# Supplementary Note: Substitutions in a Three-Helix Minibinder Against a Bacteroidota DUF1579 Domain-Containing Protein

## The surface covered by the binder

The binder covered a strand-rich face of a DUF1579 domain-containing protein from Bacteroidota. This surface combined a greasy centre of valine, phenylalanine, methionine and tryptophan side chains with a rim of charged residues and glycine-rich loops. Structures and rankings alike were computed; they express predicted interface quality, and no experiment stands behind them.

Target sequence: MKRLLLMTCVSFMATLNLFAQNEGLKKIDFFIGEWELTTKASRPDGSVMMGKARTKAYYILDQSAIQDDFFALDANDKIVFRGTSIRSFNRQSGKYQIVWVMPGMTGITDISGVMSNGKLVTTGKGYDGNGEFLERFEYYNIEPNSYSFKMDRSYDGGKTWLVNFSSFEAKKVK

Starting binder sequence: DFVEEMYEILIEMNNEELYEFMDEVEEGQANLGDDDDPYTEEELDQLRVLIEALLMGPPHPPGQPQ

The predicted pose of the binder on its target:
């Protein structure tokens, strides 16, 4: 009887843990599908660079993560730049964890986020030619076939921020 | 392939160098048809896309959750 009760409890706890993992990731499944992006990036002189991109996001690893493939496009819709992110839910921290990779990258960025008031809000640290930076992102106005994105960046440990360093509007294609 | 060759060069640049090269690209776009322009219209557009992606990343080009 004691061994049977213990095996039943262990089995039930394992089932609850898998269910909690899947439910956390489902809250960010608005990424799933194929999207057209109209992008904006700010320059130091205050001017704005306009662009377009496409993303494809899908479940991997038996719905344990979301892979999101990013394609920057030229005016003729030729793919000029590629990168990939993988998003997961850490049930112990209650946070999403995201990594980004691209060709020629020597490291992997690590970003974490939460769902808050219907928005996905993330923070991360990265490195570029100017050194270490902090980023804060927001995915907002999340609808079945559209969402918005904005990002701020700091190169001084969060004392000052380049506001709207990058932004885009996403429209679903499939 | 022009895009692959330029990517290998551009990924080694710091952000100051990338912004300087973007200024050259934009000048070329403003003066299309100049006999001294070393790049075609298509090449200038591809350079713009590459430099923008590198300035906004790594690791977070426009369109990523991070």
């Amino acid at each position: 009887m004691k061994r049977l009760l213990l095996m039943t409890c262990v089995s039930f706890m394992a089932t609850l843990n898998l269910f909690a993992q899947n439910e956390g990731l489902k809250k960010i499944d608005f990424f799933i599908g194929e999207w057209e992006l109209t992008t904006k990036a700010s320059r130091p002189d205050g001017s704005v660079m306009m662009g377009k991109a496409r993303t494809k996001a899908y479940y991997i690893l038996d719905q344990s993560a979301i892979q999101d493939d990013f394609f920057a496009l030229d005016a003729n819709d030729k793919i000029v730049f590629r990168g990939t992110s993988i998003r997961s839910f850490n049930r112990q921290s209650g946070k999403y964890q995201i990594v980004w990779v691209m060709p020629g990258m020597t490291g992997i960025t690590d970003i974490s986020g939460v769902m808050s008031n219907g928005k996905l809000v993330t923070t991360g640290k990265g490195y570029d030619g100017n050194g270490e930076f902090l980023e804060r992102f927001e995915y907002y106005n999340i609808e079945p076939n559209s969402y918005s994105f904005k990002m701020d960046r700091s190169y001084d440990g969060g004392k000052t921020w380049l506001v709207n360093f990058s932004s885009f509007e996403a429209k679903k294609v499939k | 392939d022009f895009v692959e060759e330029m990517y290998e060069i551009l990924i080694e640049m710091n952000n100051e160098e990338l912004y300087e090269f973007m200024d050259e690209v934009e000048e070329g776009q403003a003066n299309l048809g100049d006999d001294d322009d070393p790049y075609t219209e298509e090449e200038l557009d591809q350079l713009r896309v590459l430099i923008e992606a590198l300035l906004m990343g790594p690791p977070h080009p426009p369109g990523q959750p991070q």

In the starting model, helix 3 of the binder crossed the strands, with Val49 and Leu50 on target Val80 and Ala53 on target Phe81. Binder Tyr7, on helix 1, packed on target Phe81 and Pro103. On helix 2, binder Asp23 and Glu26 formed salt bridges with target Arg43. The proline-rich tail lay near target Trp100. Each round below was compared with the template, the best design up to that point.

## Round 1: V3P, E52F and A53Q

Three binder helix positions changed. Val3 had packed on target Val80, Glu52 on target Ala41 and Met49, and Ala53 on target Phe81. The variant was predicted to be about level with the template, which was retained. Pro3 still met Val80, Phe52 added Lys40 to its predecessor's contacts, and Gln53 reached Phe70 as well as Phe81. The largely preserved contacts may explain the small effect, though the three substitutions cannot be separated.

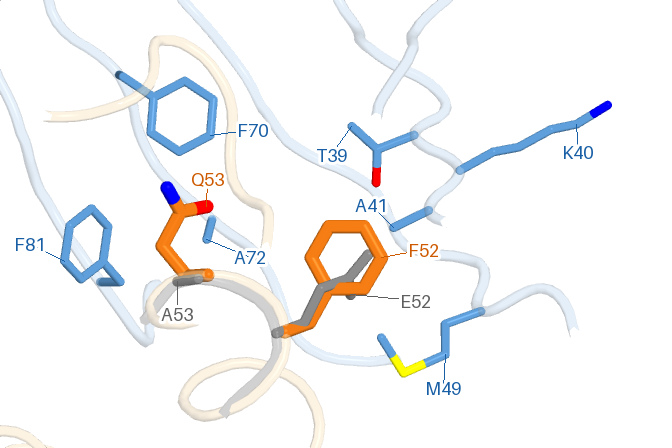
Close-up of E52F and A53Q near target Lys40, Ala41, Met49 and Phe81, with the old side chains in gray, the new ones in orange and the target's residues in blue. In every panel, a dashed line is a polar contact in that particular model; the discussion ignores those that don't recur across predictions.

## Round 2: P65V

Pro65, in the binder's C-terminal tail, had no lasting contact with the target. Replacing it with valine was predicted to be harmless, giving no clear gain, and the template stayed unchanged. Val65 found no steady partner either, which fits a position outside the modelled interface.

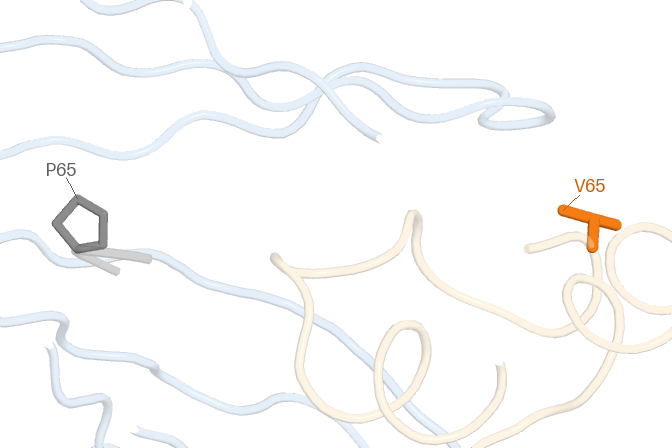
Close-up of P65V, with the old binder laid onto the new pose and no target residue near enough to be drawn.

## Round 3: N15T and H60Y

Asn15, at the start of binder helix 2, hydrogen-bonded to target Asp128 and packed on Asn130. His60, in the tail, made only marginal contact with target Trp100, Thr109 and Glu135. The pair ranked level with the template, and neither substitution was carried forward. Thr15 kept the hydrogen bond to Asp128 but lost the Asn130 contact, while Tyr60 packed on Met102. A gain at one site may have offset a loss at the other.

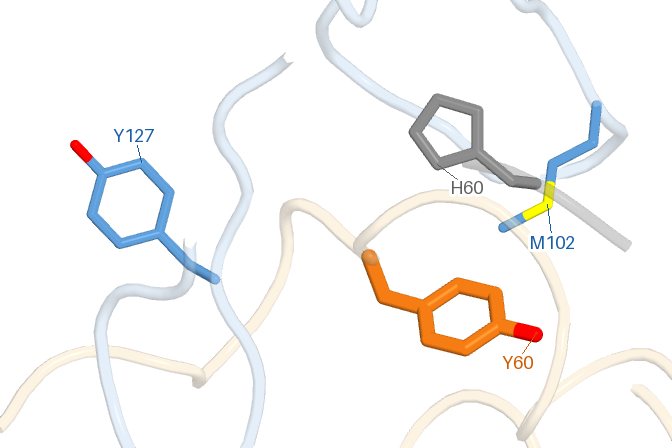
Close-up of H60Y near target Met102 and Tyr127, with the old binder laid onto the new pose.

## Round 4: N15Q, L50D and P65D

This round altered Asn15 again, with its contacts to target Asp128 and Asn130, along with Leu50, which packed on target Val80 from helix 3, and the unengaged Pro65. The modelled interface deteriorated severely, and the template was kept. The variant had no reliable predicted pose, so its new contacts cannot be read. Placing a charged aspartate where leucine had met Val80 is a plausible contributor, but the combination does not isolate it.

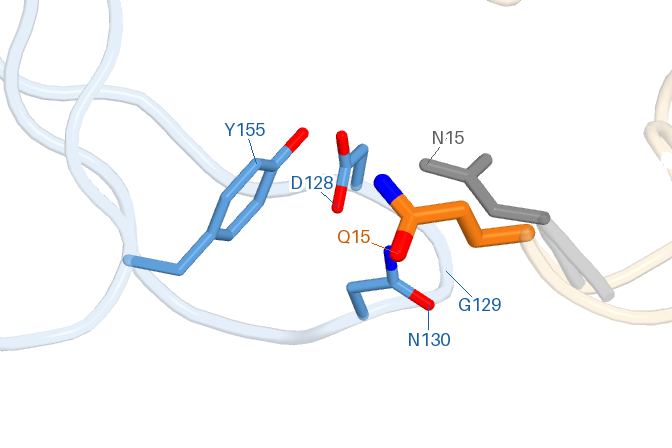
Close-up of N15Q near target Asp128, Gly129 and Asn130, with the variant laid onto the earlier design's pose.

## Round 5: E16Q

Glu16, on binder helix 2, had no steady target contact. Its change to glutamine removed a negative charge and left the prediction essentially level; the template stood. Gln16 also lacked a steady contact. The pose shifted somewhat, but the local contacts give no reason for that movement.

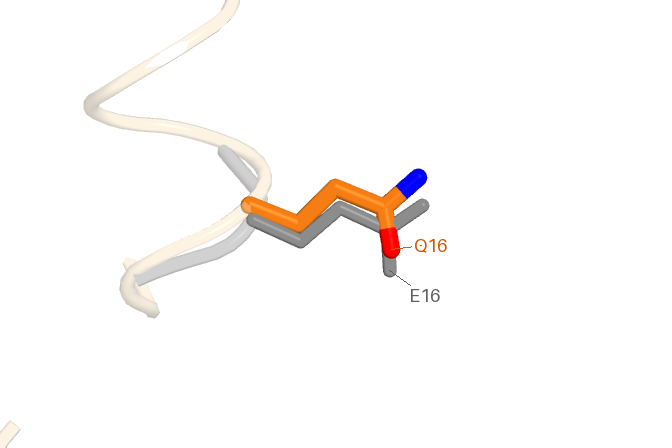
Close-up of E16Q, with no target residue near enough to be drawn.

## Round 6: N15S and L55K

Asn15 was changed once more, this time together with Leu55 on helix 3, whose backbone hydrogen-bonded to target Arg153. The double variant came out behind in the prediction and was set aside. Ser15 had only a marginal contact with Asp128, and Lys55 only marginal ones with Ser42 and Arg153. Elsewhere, binder Arg48 gave up its hydrogen bond to the backbone of target Met50, though it packed on Met49, and binder Leu54 gained packing on Phe81. Lysine's positive charge near Arg153 may have been unfavorable, but serine's weaker contact is an equally open explanation.

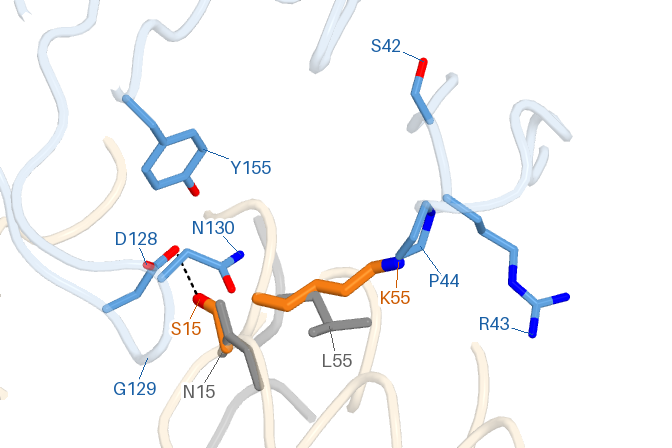
Close-up of N15S and L55K near target Ser42, Asp128, Gly129 and Asn130.

## Round 7: R48Y and E52M

Both substitutions lay on helix 3. Arg48 hydrogen-bonded to the backbone of target Met50, and Glu52 packed on target Ala41 and Met49. The double variant was a better predicted binder, and both changes entered the template. Tyr48 preserved the hydrogen bond and added packing on Met49, while Met52 packed on Thr39, Lys40, Met49 and Met50. Less polar side chains probably suited this methionine-rich patch, although the two contributions remain unseparated.

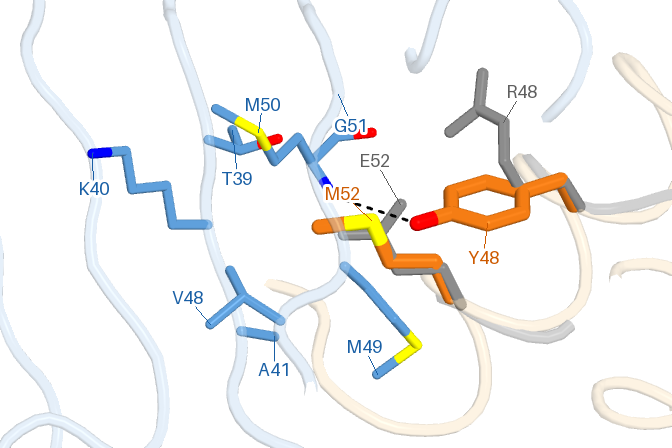
Close-up of R48Y and E52M near target Thr39, Lys40, Met49 and Met50.

## Round 8: M22R, Q46E and L50H

Met22, on helix 2, packed on target Met49. On helix 3, Gln46 hydrogen-bonded to target Asp74 and packed on it and Val80, while Leu50 also packed on Val80. Together the substitutions were predicted to be strongly harmful, and the template remained in place. Without a reliable pose, no new contacts can be assigned. The variant put more polar or charged groups at two hydrophobic contacts and a negative charge near Asp74; any of these could have contributed.

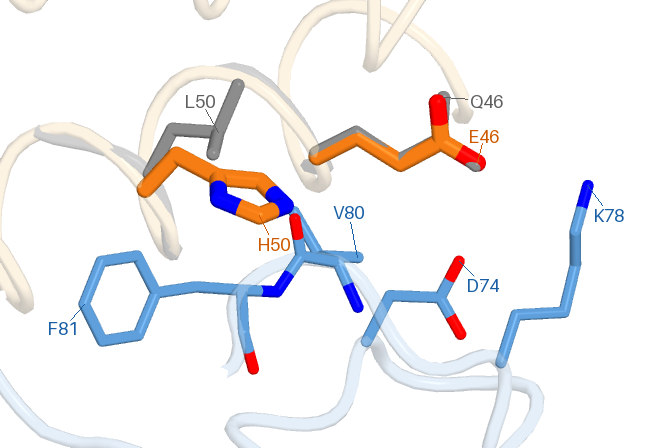
Close-up of Q46E and L50H near target Asp74, Lys78, Val80 and Phe81, with the variant laid onto the earlier design's pose.

## Round 9: Y19W and Q46E

Tyr19, on helix 2, packed on target Pro44, and its backbone hydrogen-bonded to Arg43. Gln46 was again exchanged for glutamate, without the other changes of the previous round. The pair ranked lower than the template and was not adopted. Trp19 packed on Arg43, Pro44 and Met49. Glu46 retained Val80 and gained a salt bridge with Lys78, but sat near the like charge of Asp74. That repulsion may have mattered, though the larger aromatic ring cannot be excluded as the cause.

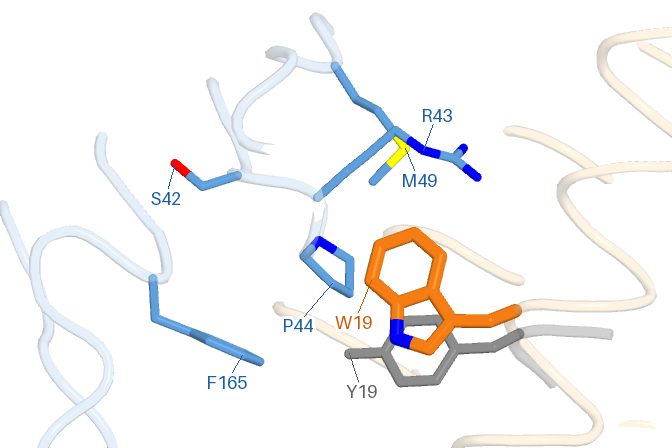
Close-up of Y19W near target Arg43, Pro44 and Met49.

## Round 10: G57F

Gly57, in the loop after helix 3, had no steady contact with the target. The single substitution to phenylalanine came out ahead in the prediction and was carried forward. Phe57 packed on target Phe70, Phe81 and Trp100. The pose moved as well: binder Pro58 exchanged Trp100 for Asp128, and Ile11 lost its contact with Gly104. An aromatic side chain among aromatic neighbours is the likeliest source of the gain.

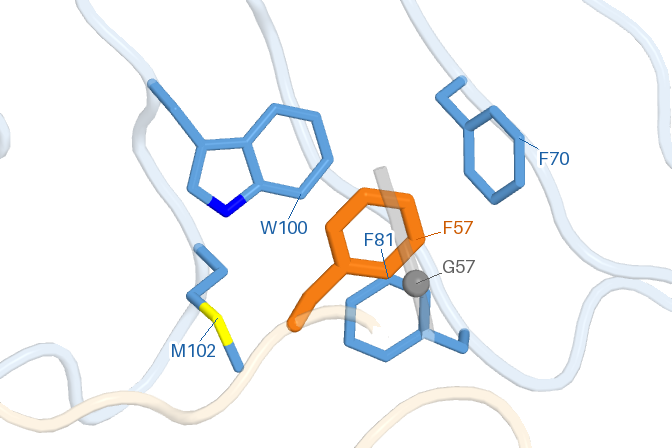
Close-up of G57F near target Phe70, Phe81 and Trp100, with the old binder laid onto the new pose.

## Round 11: N15T, F57Y and P62F

Asn15 contacted target Asp128, Phe57 packed on Phe70, Phe81 and Trp100, and Pro62, in the tail, only grazed Ile108 and Tyr127. Changed together, they produced a higher-ranked design, and all three substitutions joined the template. Thr15 hydrogen-bonded to the backbone of Gly129, Tyr57 held the same three partners, and Phe62 packed on Gly107, Ile108 and Thr109. Nearby, His60 gained a hydrogen bond to Thr106, while Leu55 lost its backbone bond to Arg153. Phe62's added hydrophobic surface may have helped, but the round does not isolate it.

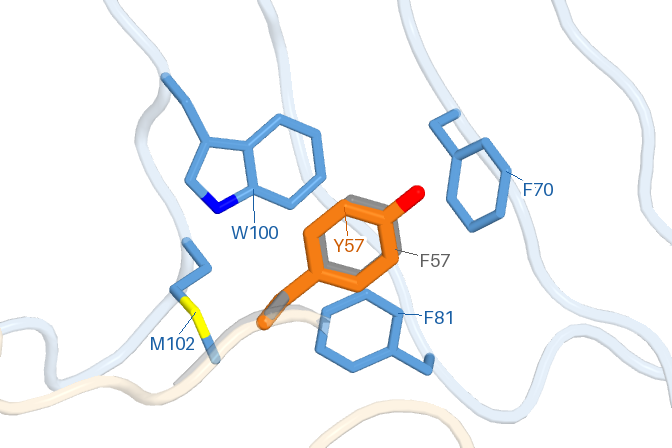
Close-up of F57Y near target Phe70, Phe81, Trp100 and Met102.

## Round 12: Y7N and P61F

Tyr7 packed on target Phe81 and Pro103 and hydrogen-bonded to the backbone of Pro103; Pro61 packed on Gly107 and Thr109. The double variant was a poorer predicted binder, so the template was kept. Asn7 had no steady contact, whereas Phe61 moved to Thr106 and Tyr127, and His60 lost its hydrogen bond to Thr106. Loss of the tyrosine's aromatic contact is a reasonable explanation, with some doubt left by the simultaneous tail change.

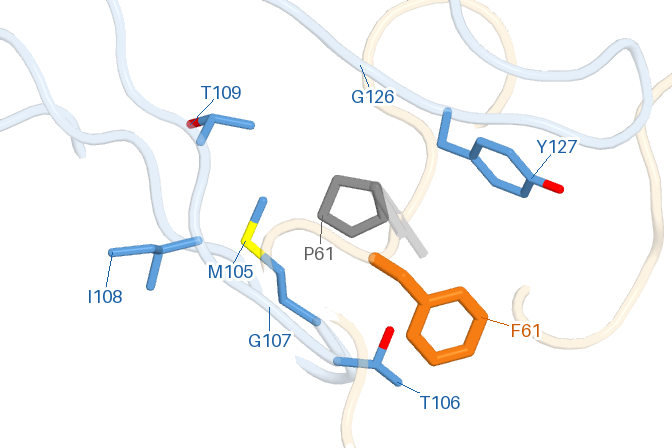
Close-up of P61F near target Thr106, Gly107, Thr109 and Tyr127.

## Round 13: E26Q and E42A

Glu26, on helix 2, made a salt bridge with target Arg43, and Glu42, on helix 3, sat near the like charge of target Asp74. The prediction was nearly unchanged, and the template was retained. Gln26 kept a hydrogen bond to Arg43, while Ala42 had no steady contact. Losing a favorable charge pair and an unfavorable one may have roughly cancelled.

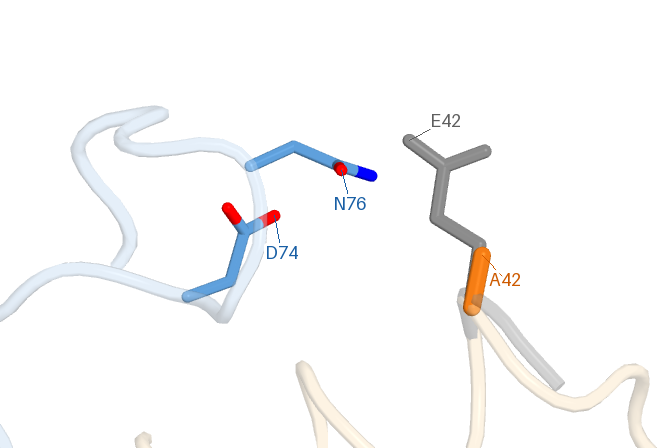
Close-up of E42A near target Asp74 and Asn76.

## Round 14: E26K and L54F

The same Glu26 was now replaced by lysine, alongside Leu54 on helix 3, which scarcely met target Met102. The variant ranked on a par with the template, which did not change. Lys26 lay near the like charge of Arg43, whereas Phe54 packed on Met102. The new hydrophobic contact may have compensated for the lost salt bridge.

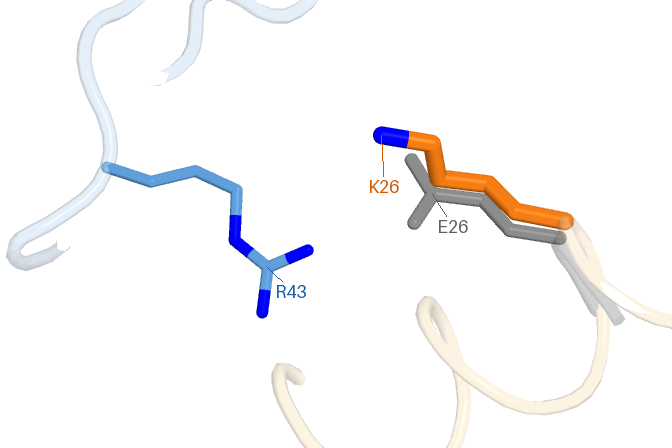
Close-up of E26K near target Arg43.

## Round 15: D23A and Y57F

Asp23, on helix 2, formed the other salt bridge with target Arg43, and Tyr57 packed on Phe70, Phe81 and Trp100. Substituting both was predicted to be close to neutral, and neither change was carried forward. Ala23 made no steady contact; Phe57 kept all three partners and added Met102. The persistence of the aromatic contacts may have cushioned the loss of charge pairing.

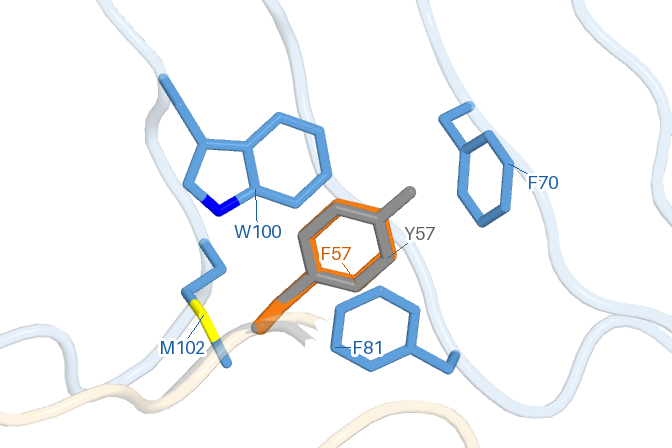
Close-up of Y57F near target Phe70, Phe81, Trp100 and Met102.

## Round 16: E42K and D45S

Both helix 3 residues sat near the like charge of target Asp74. Asp45 also packed on Asp74 and hydrogen-bonded to the backbone of Ala75. The pair again ranked about equal to the template, which was left as it was. Lys42 came near the like charge of Lys78, while Ser45 kept the bond to Ala75 but not the packing on Asp74. One charge conflict may simply have replaced another.

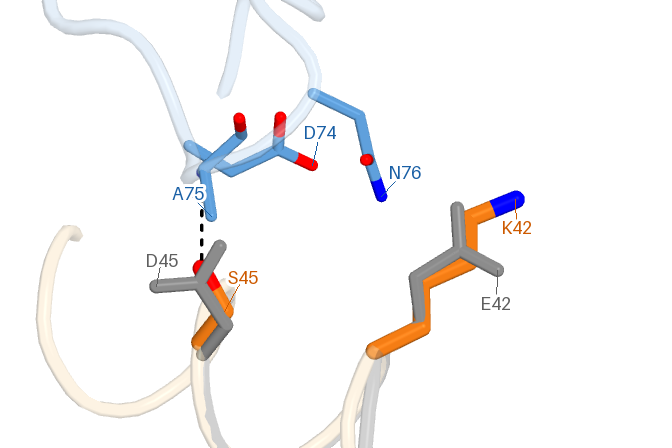
Close-up of E42K and D45S near target Asp74, Ala75 and Asn76.

## The highest-ranked design

The best design overall was the one formed in round 11. It carried N15T, R48Y, E52M, G57Y and P62F relative to the start, and its modelled interface was far better than that of the starting binder.

Final binder sequence: DFVEEMYEILIEMNTEELYEFMDEVEEGQANLGDDDDPYTEEELDQLYVLIMALLMYPPHPFGQPQ

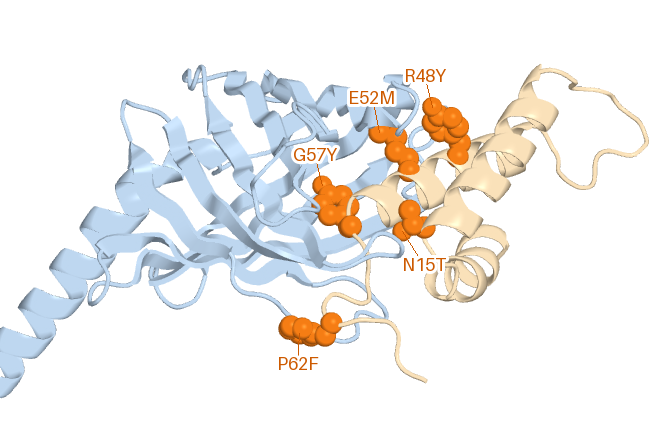
The whole final complex, with the target in pale blue, the binder in pale orange and the side chains that differ from the start shown as orange spheres.

## What this target wants from a binder

The predictions favored a hydrophobic core on helix 3. Val49, Leu50 and Ala53 met target Ala72, Leu73, Val80 and Phe81, and both designs that replaced Leu50 with a polar or charged residue fell far behind, always with other changes present. Tyr48 and Met52 suited the patch around target Met49 and Met50 as a pair.

The clearest single lesson concerned position 57, where an aromatic side chain beside target Phe70, Phe81 and Trp100 outperformed glycine; phenylalanine and tyrosine both appeared serviceable. Tyr7 also seemed worth keeping, and Phe62 probably extended the contact along the target's Gly107 to Thr109 loop, but neither effect was isolated.

At the rim, small polar Thr15 was compatible with the best design, while the glutamine and serine alternatives appeared only in weaker combinations. Gln46 looked preferable to glutamate near target Asp74, again with other changes present. The salt bridges to target Arg43 seemed individually dispensable, and positions 42 and 45 tolerated the changes tried. Substitutions at positions 16 and 65, away from steady contact, offered little when made alone. The predictions therefore favor spending effort on aromatic and hydrophobic contacts at the centre, and avoiding polar or charged replacements there.